A tyrosine on one of the target's strands lies where a strand and a helix of a small binder come together. The target is a DUF692 domain-containing protein from Silvanigrellales. All structures here are computed, and each effect on binding is a prediction drawn from the modelled interface, never a measurement.

Target sequence: MNSPLPLKSGIFGAGLRAAHYSFWHKIPDLPYLEIMADNYMFLKGGPALYHMHSLAERTQVVIHGVGLNIATAYSLNEEYCYALREFCNTLNPLVISDHLCFTASPTHNSFDLLPIPYTKETMSLICDHVNIVQDILKRQFSLENISSYVSYKESTYSEIEFLNEVCQKTGCGVLLDVNNIYVSAKNHSYDPYAEIKKVNPIYVNQYHIAGHSVLNDHLFDTHDHLICQEVWNLMKWALKHIGKRPAIIERDDDSAPIDEIINEINMGNNL

Starting binder: MTKEYEVTFVISPNPSEEEIRRILRLLVVIWETLEGLLGIEKVRVNKASHNPEARKYVPEIQKLFDEEVEKLKAAR

Here is the predicted structure of the unmutated complex.
Amino acid sequence: MNSPLPLKSGIFGAGLRAAHYSFWHKIPDLPYLEIMADNYMFLKGGPALYHMHSLAERTQVVIHGVGLNIATAYSLNEEYCYALREFCNTLNPLVISDHLCFTASPTHNSFDLLPIPYTKETMSLICDHVNIVQDILKRQFSLENISSYVSYKESTYSEIEFLNEVCQKTGCGVLLDVNNIYVSAKNHSYDPYAEIKKVNPIYVNQYHIAGHSVLNDHLFDTHDHLICQEVWNLMKWALKHIGKRPAIIERDDDSAPIDEIINEINMGNNL
Amino acid sequence: MTKEYEVTFVISPNPSEEEIRRILRLLVVIWETLEGLLGIEKVRVNKASHNPEARKYVPEIQKLFDEEVEKLKAAR
């Protein structure tokens, strides 16, 4: 068997996917691995759970969710929060995060991560919800900026300005997704550097970086393409001006070759 | 006076029927969520895209969305 490219050590790692379990088991010095809580925390047993625990014991991990729905108009799902607590207690992650978004209403699921209006009124709601989550988890929680195809005239903050103030009021952190900054900036016609410069570096606990696709005049956050040079340039800026943090290459397509993921980890670690 | 939020969407220049349905679903989710969070009564769609071809669909989308909202209110 020909050896893949050597994995360079550093702050870049990847999301744990079932297609890659056998590869990761063979790696003596694992990178950071991101564990998607929704894929594992409700499992009662089986090979996926075994592989996840076996690999998580061998490295430092971060946990990421998609189901918290922090901006819900209704009560937070406390059963979900308690499951996250137990999952975190088992894995002891460096970071636990979910998105600054809502996904569903009583009558419809959007199947998307939707932004709220960024206002003083929604600030109070988000801070209350973050406080509840952190009280249940008994650990710091981090919010991720999202890619956005929607904006509101009534917003009085940018997304990053909003996140800074949530962090200041609640003690939470930020998962800074560099690709989402780029996608949102292009879709809403602003300078991604103007937005990312607003982040208070002390709040940033983790990075995400990913590829995106182009359809017609706008960008889609699909996580199924290689990372473009403009996003790498923005990541390099973040490392220099914000600092090093665990950084996860997000690649969600089931067919992603492990060699592409290794190459992108190595590119990130050479920034 | 009606409490109203103005929403801007990104939409393809020549959207398919399925893209329009997706946008309407997103608008319903937005309307119900903002009604619950903020007491919003109306959502007005303002922009659809940077592309002039897409802007012509905004009045149609607004009309279809308003019709769906009225149907949902009647079902309450």

Each round makes one swap in the parent, the best binder so far.

Problem: Does leucine 34 to glutamine, in the binder's first helix, tend to improve or spoil binding?

Solution: It is predicted to spoil it badly. Leu34 packs against the target's Pro117 and Tyr152, while glutamine keeps only Pro117. The binder's Phe9 also loses the target's Val150. A polar amide probably suits these nonpolar rings poorly, and leucine stays.

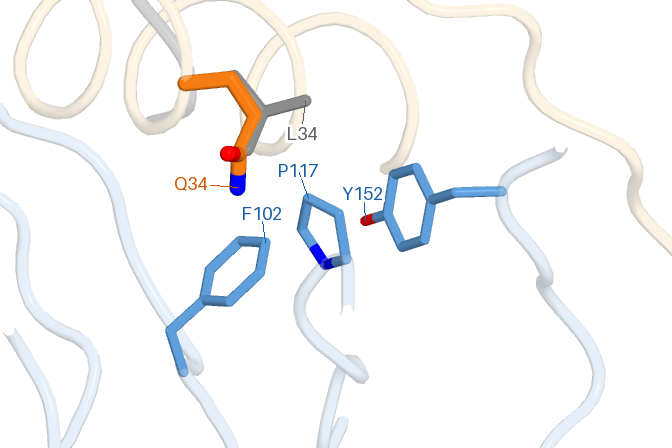
Leucine 34 to glutamine near Pro117 and Tyr152, with the old side chain gray, the new one orange and target residues blue. The close-ups each come from a single predicted structure, whose polar contacts are dashed; only those that persist from model to model count as bonds in the text.

Problem: Should isoleucine 30 to methionine, one turn earlier, be a priority?

Solution: No, predicted binding falls sharply. Methionine keeps isoleucine's contacts with the target's Phe102 and Tyr152 and adds Val150, so the contacts do not explain the loss. Perhaps a rigid, branched side chain fits better than a flexible one. Isoleucine stays.

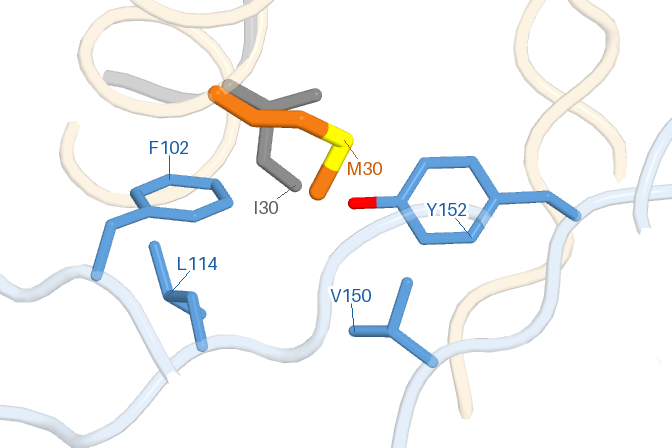
Isoleucine 30 to methionine near the target's Phe102, Val150 and Tyr152.

Problem: A quick check on valine 28 to alanine, in the same helix: gain, loss or wash?

Solution: A predicted loss. Both residues touch the target's His108, but alanine likely covers less of its ring. Valine stays.

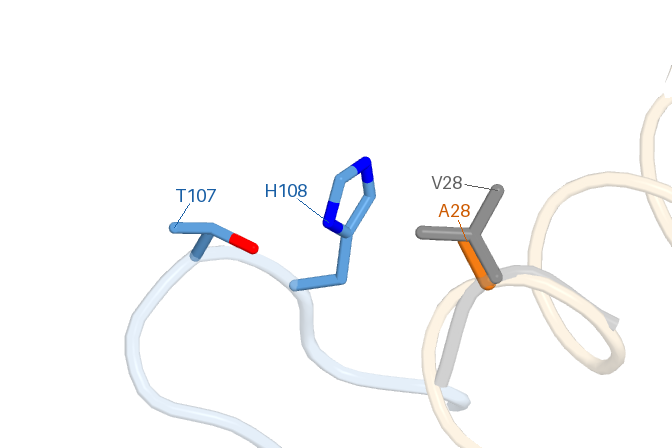
Valine 28 to alanine beside the target's Thr107 and His108.

Problem: Could histidine 50 to asparagine, in a binder loop, boost affinity?

Solution: No, predicted binding stays about level. Histidine only grazes the target's Ser189, and asparagine grazes Ser189 and Asp217. Neither engages firmly, and the parent stands.

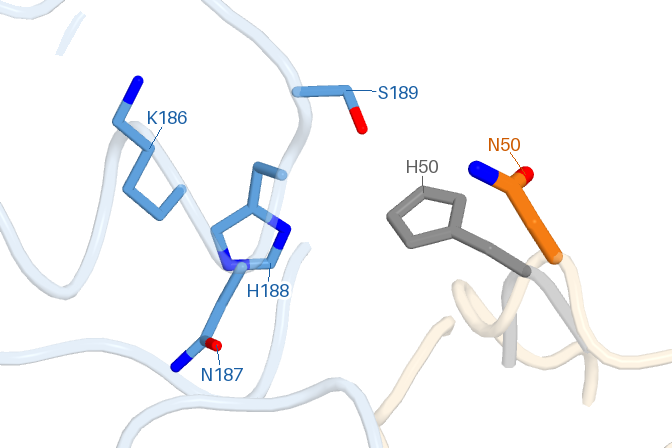
Histidine 50 to asparagine near the target's Asn187 and Ser189.

Problem: Would valine 28 to isoleucine hurt the binder's grip?

Solution: No, the modelled grip holds steady. Isoleucine rests on the target's His108 as valine does, and its extra carbon finds no new partner. Valine stays.

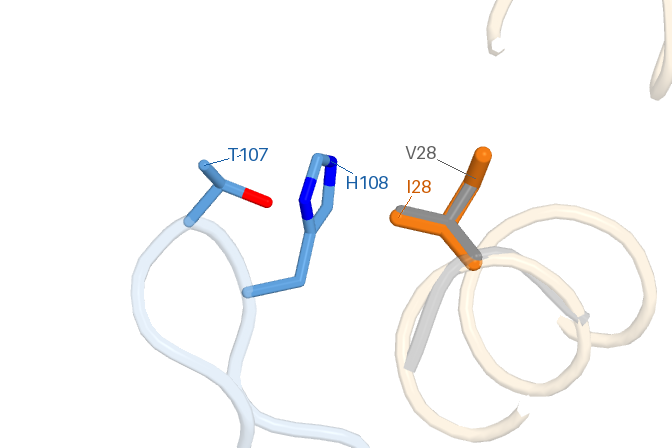
Valine 28 to isoleucine beside the target's Thr107 and His108.

Problem: Does valine 7 to phenylalanine, in the binder's first strand, improve or spoil binding?

Solution: It is predicted to spoil it. Either side chain packs on the target's Tyr152, and the binder's Glu6 even gains a salt bridge to the target's Lys153. The contacts leave the drop unexplained, though a ring may be too bulky where the two proteins pair their strands. The swap is dropped.

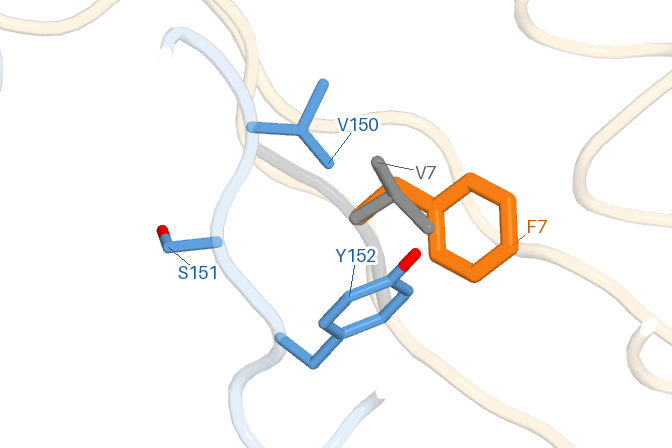
Valine 7 to phenylalanine beside the target's Val150, Ser151 and Tyr152.

Problem: Does leucine 26 to histidine, in the first helix, deserve priority?

Solution: Yes, predicted binding rises. Leucine packs on the target's Ser110 and Leu114. Histidine keeps both, reaches Asp112 and Tyr149, and hydrogen bonds to Tyr149 and the backbone of Ser110. The binder's Arg25 gains a bond to that backbone too. A ring that both packs and hydrogen bonds seems to suit this partly polar patch, and the variant becomes the parent.

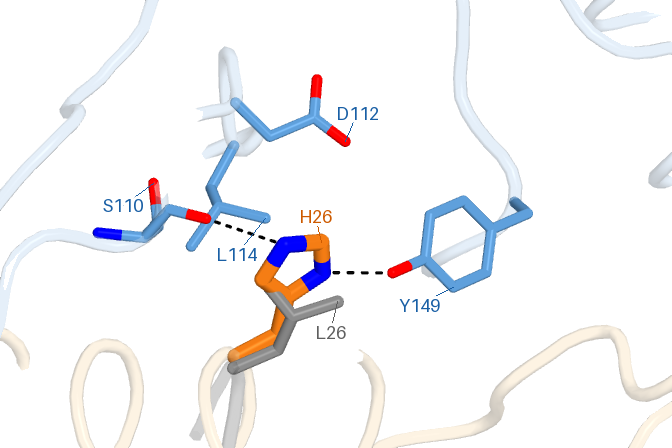
Leucine 26 to histidine among the target's Ser110, Asp112, Leu114 and Tyr149.

Problem: With His26 in place, is valine 28 to isoleucine a gain, a loss or a wash?

Solution: A predicted wash again. Packing on the target's His108 persists, while the binder's His50 loses a hydrogen bond to the target's Ser189 at no evident cost. Valine stays.

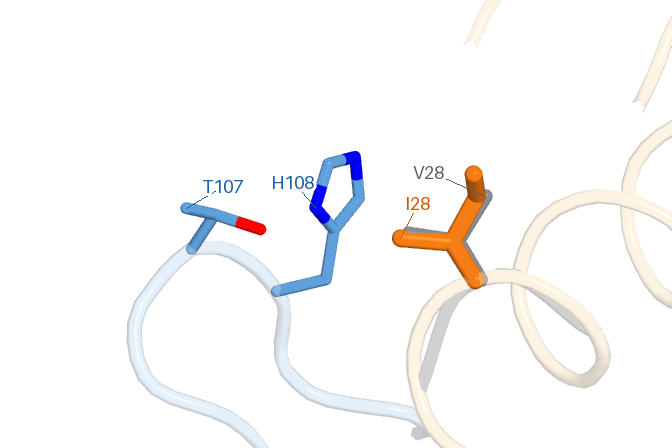
Valine 28 to isoleucine in the His26 parent, near the target's Thr107 and His108.

Problem: Could glutamate 68 to serine, in the binder's second helix, strengthen binding?

Solution: No, it is expected to stay level. Glutamate only brushes the target's His108, and the shorter serine has no lasting target contact. The binder's His50 again lets go of the target's Ser189. The parent is unchanged.

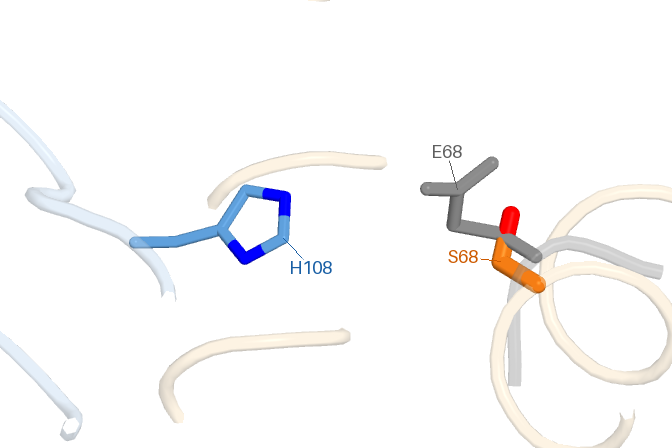
Glutamate 68 to serine near the target's His108.

Problem: Would glutamate 68 to lysine weaken the binder's hold?

Solution: No, predicted binding holds steady. Lysine skims the target's His108 just as glutamate does. With the charge removed or reversed to little effect, this position appears peripheral. Glutamate stays.

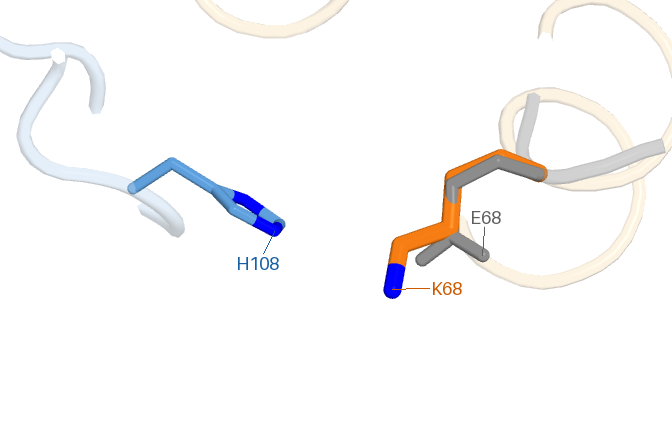
Glutamate 68 to lysine near the target's His108.

Problem: Does arginine 22 to tyrosine, in the first helix, tend to help or harm binding?

Solution: It is predicted to harm it. Arginine packs against the target's Tyr149 and hydrogen bonds to it. Tyrosine gives that up for a hydrogen bond to Asp112, and the binder's Arg25 loses its bond to the target's Ser110 backbone. One new bond apparently cannot repay those losses, so arginine stays.

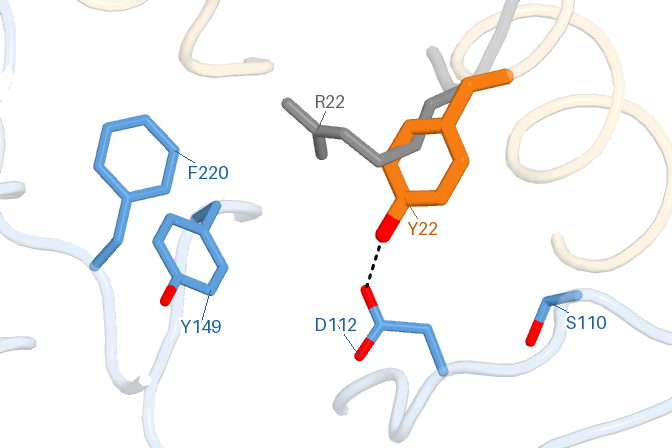
Arginine 22 to tyrosine near the target's Ser110, Asp112 and Tyr149.

Problem: Is valine 28 to glutamine worth prioritizing?

Solution: No, predicted binding falls. Glutamine keeps the packing on the target's His108 and adds a hydrogen bond to it. However, the binder's Val29 loses the target's Ser105, and its Glu32 loses a bond to the target's Thr107 backbone. Taken with alanine and isoleucine, this suggests that a branched, nonpolar side chain best seats the helix against this loop. Valine stays.

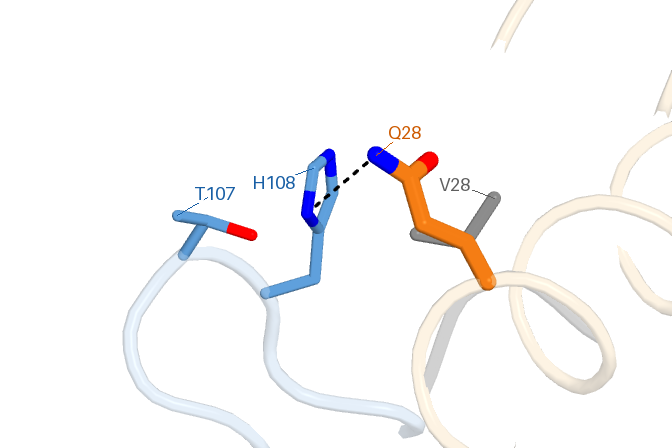
Valine 28 to glutamine beside the target's Thr107 and His108.

Problem: Isoleucine 11 to threonine, in the loop after the binder's first strand: gain, loss or wash?

Solution: A predicted wash. Isoleucine's faint touch on the target's His218 disappears, and the binder's His50 gains a hydrogen bond to the target's Asn187 backbone. Neither change seems to matter much, and the parent stands.

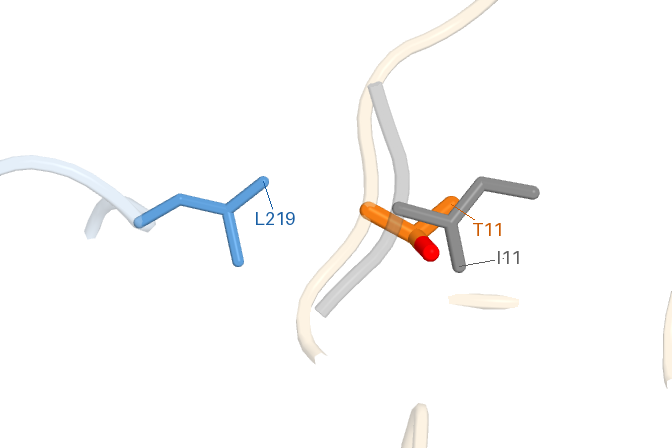
Isoleucine 11 to threonine near the target's Leu219.

Problem: Could threonine 33 to tyrosine, in the first helix, boost affinity?

Solution: Yes, it is predicted to. Threonine packs only on the target's Phe102. Tyrosine keeps that contact, extends to Ala71, Thr72, Ala73 and Ile116, and hydrogen bonds to the Ala71 backbone. Its neighbors adjust, with the binder's Ile30 trading the target's Phe102 for Val150 and its Leu38 losing the target's Thr122. The ring probably fills space that threonine leaves empty, with the hydroxyl anchoring its tip. The swap is kept.

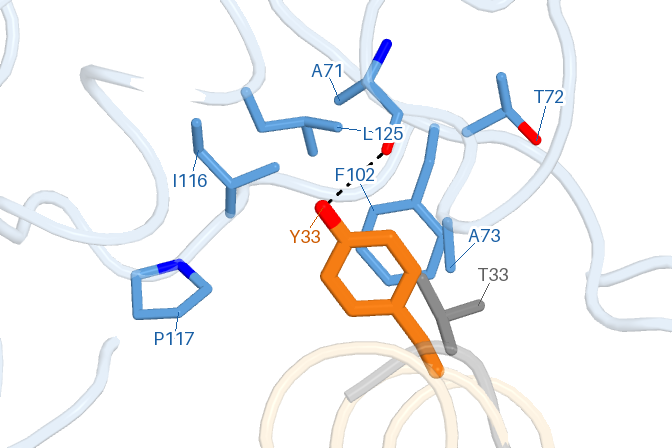
Threonine 33 to tyrosine among the target's Ala71, Thr72, Ala73, Phe102 and Ile116.

The best design overall carries His26 and Tyr33. It is predicted to bind far better than the start, with a confidently modelled interface.

Final binder: MTKEYEVTFVISPNPSEEEIRRILRHLVVIWEYLEGLLGIEKVRVNKASHNPEARKYVPEIQKLFDEEVEKLKAAR

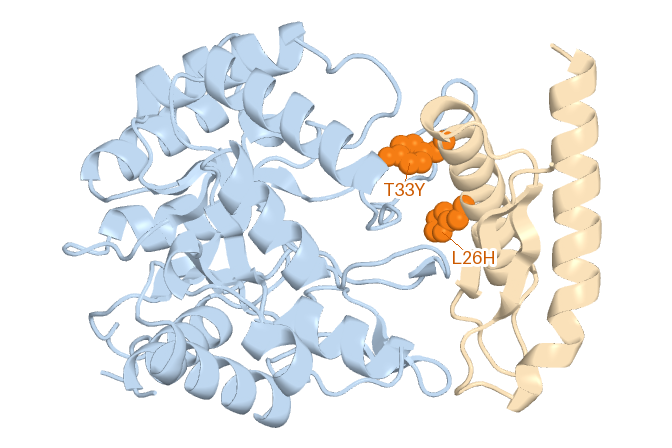
The final complex, with the target pale blue, the binder pale orange and the changed side chains, His26 and Tyr33, as orange spheres.

What does this target want? The predicted interface pairs the backbone of the binder's Glu6, Thr8 and Val10 with the target's Lys153, Ser151 and Tyr149. Alongside, the binder's Val29 packs around the target's Phe102, and its Glu32 hydrogen bonds to the target's Ser105 and Thr107, though none of these positions is varied here.

The predictions favor branched, nonpolar side chains on the binder: Val7, Ile30 and Leu34 around the target's Tyr152, and valine or isoleucine at 28 against its His108. They also favor residues that both pack and hydrogen bond: Arg22 toward the target's Tyr149, His26 toward Ser110 and Tyr33 toward Ala71. They argue against glutamine at 28 or 34, alanine at 28, methionine at 30, phenylalanine at 7 and tyrosine at 22. Binder positions 11, 50 and 68 appear indifferent to the swaps tried.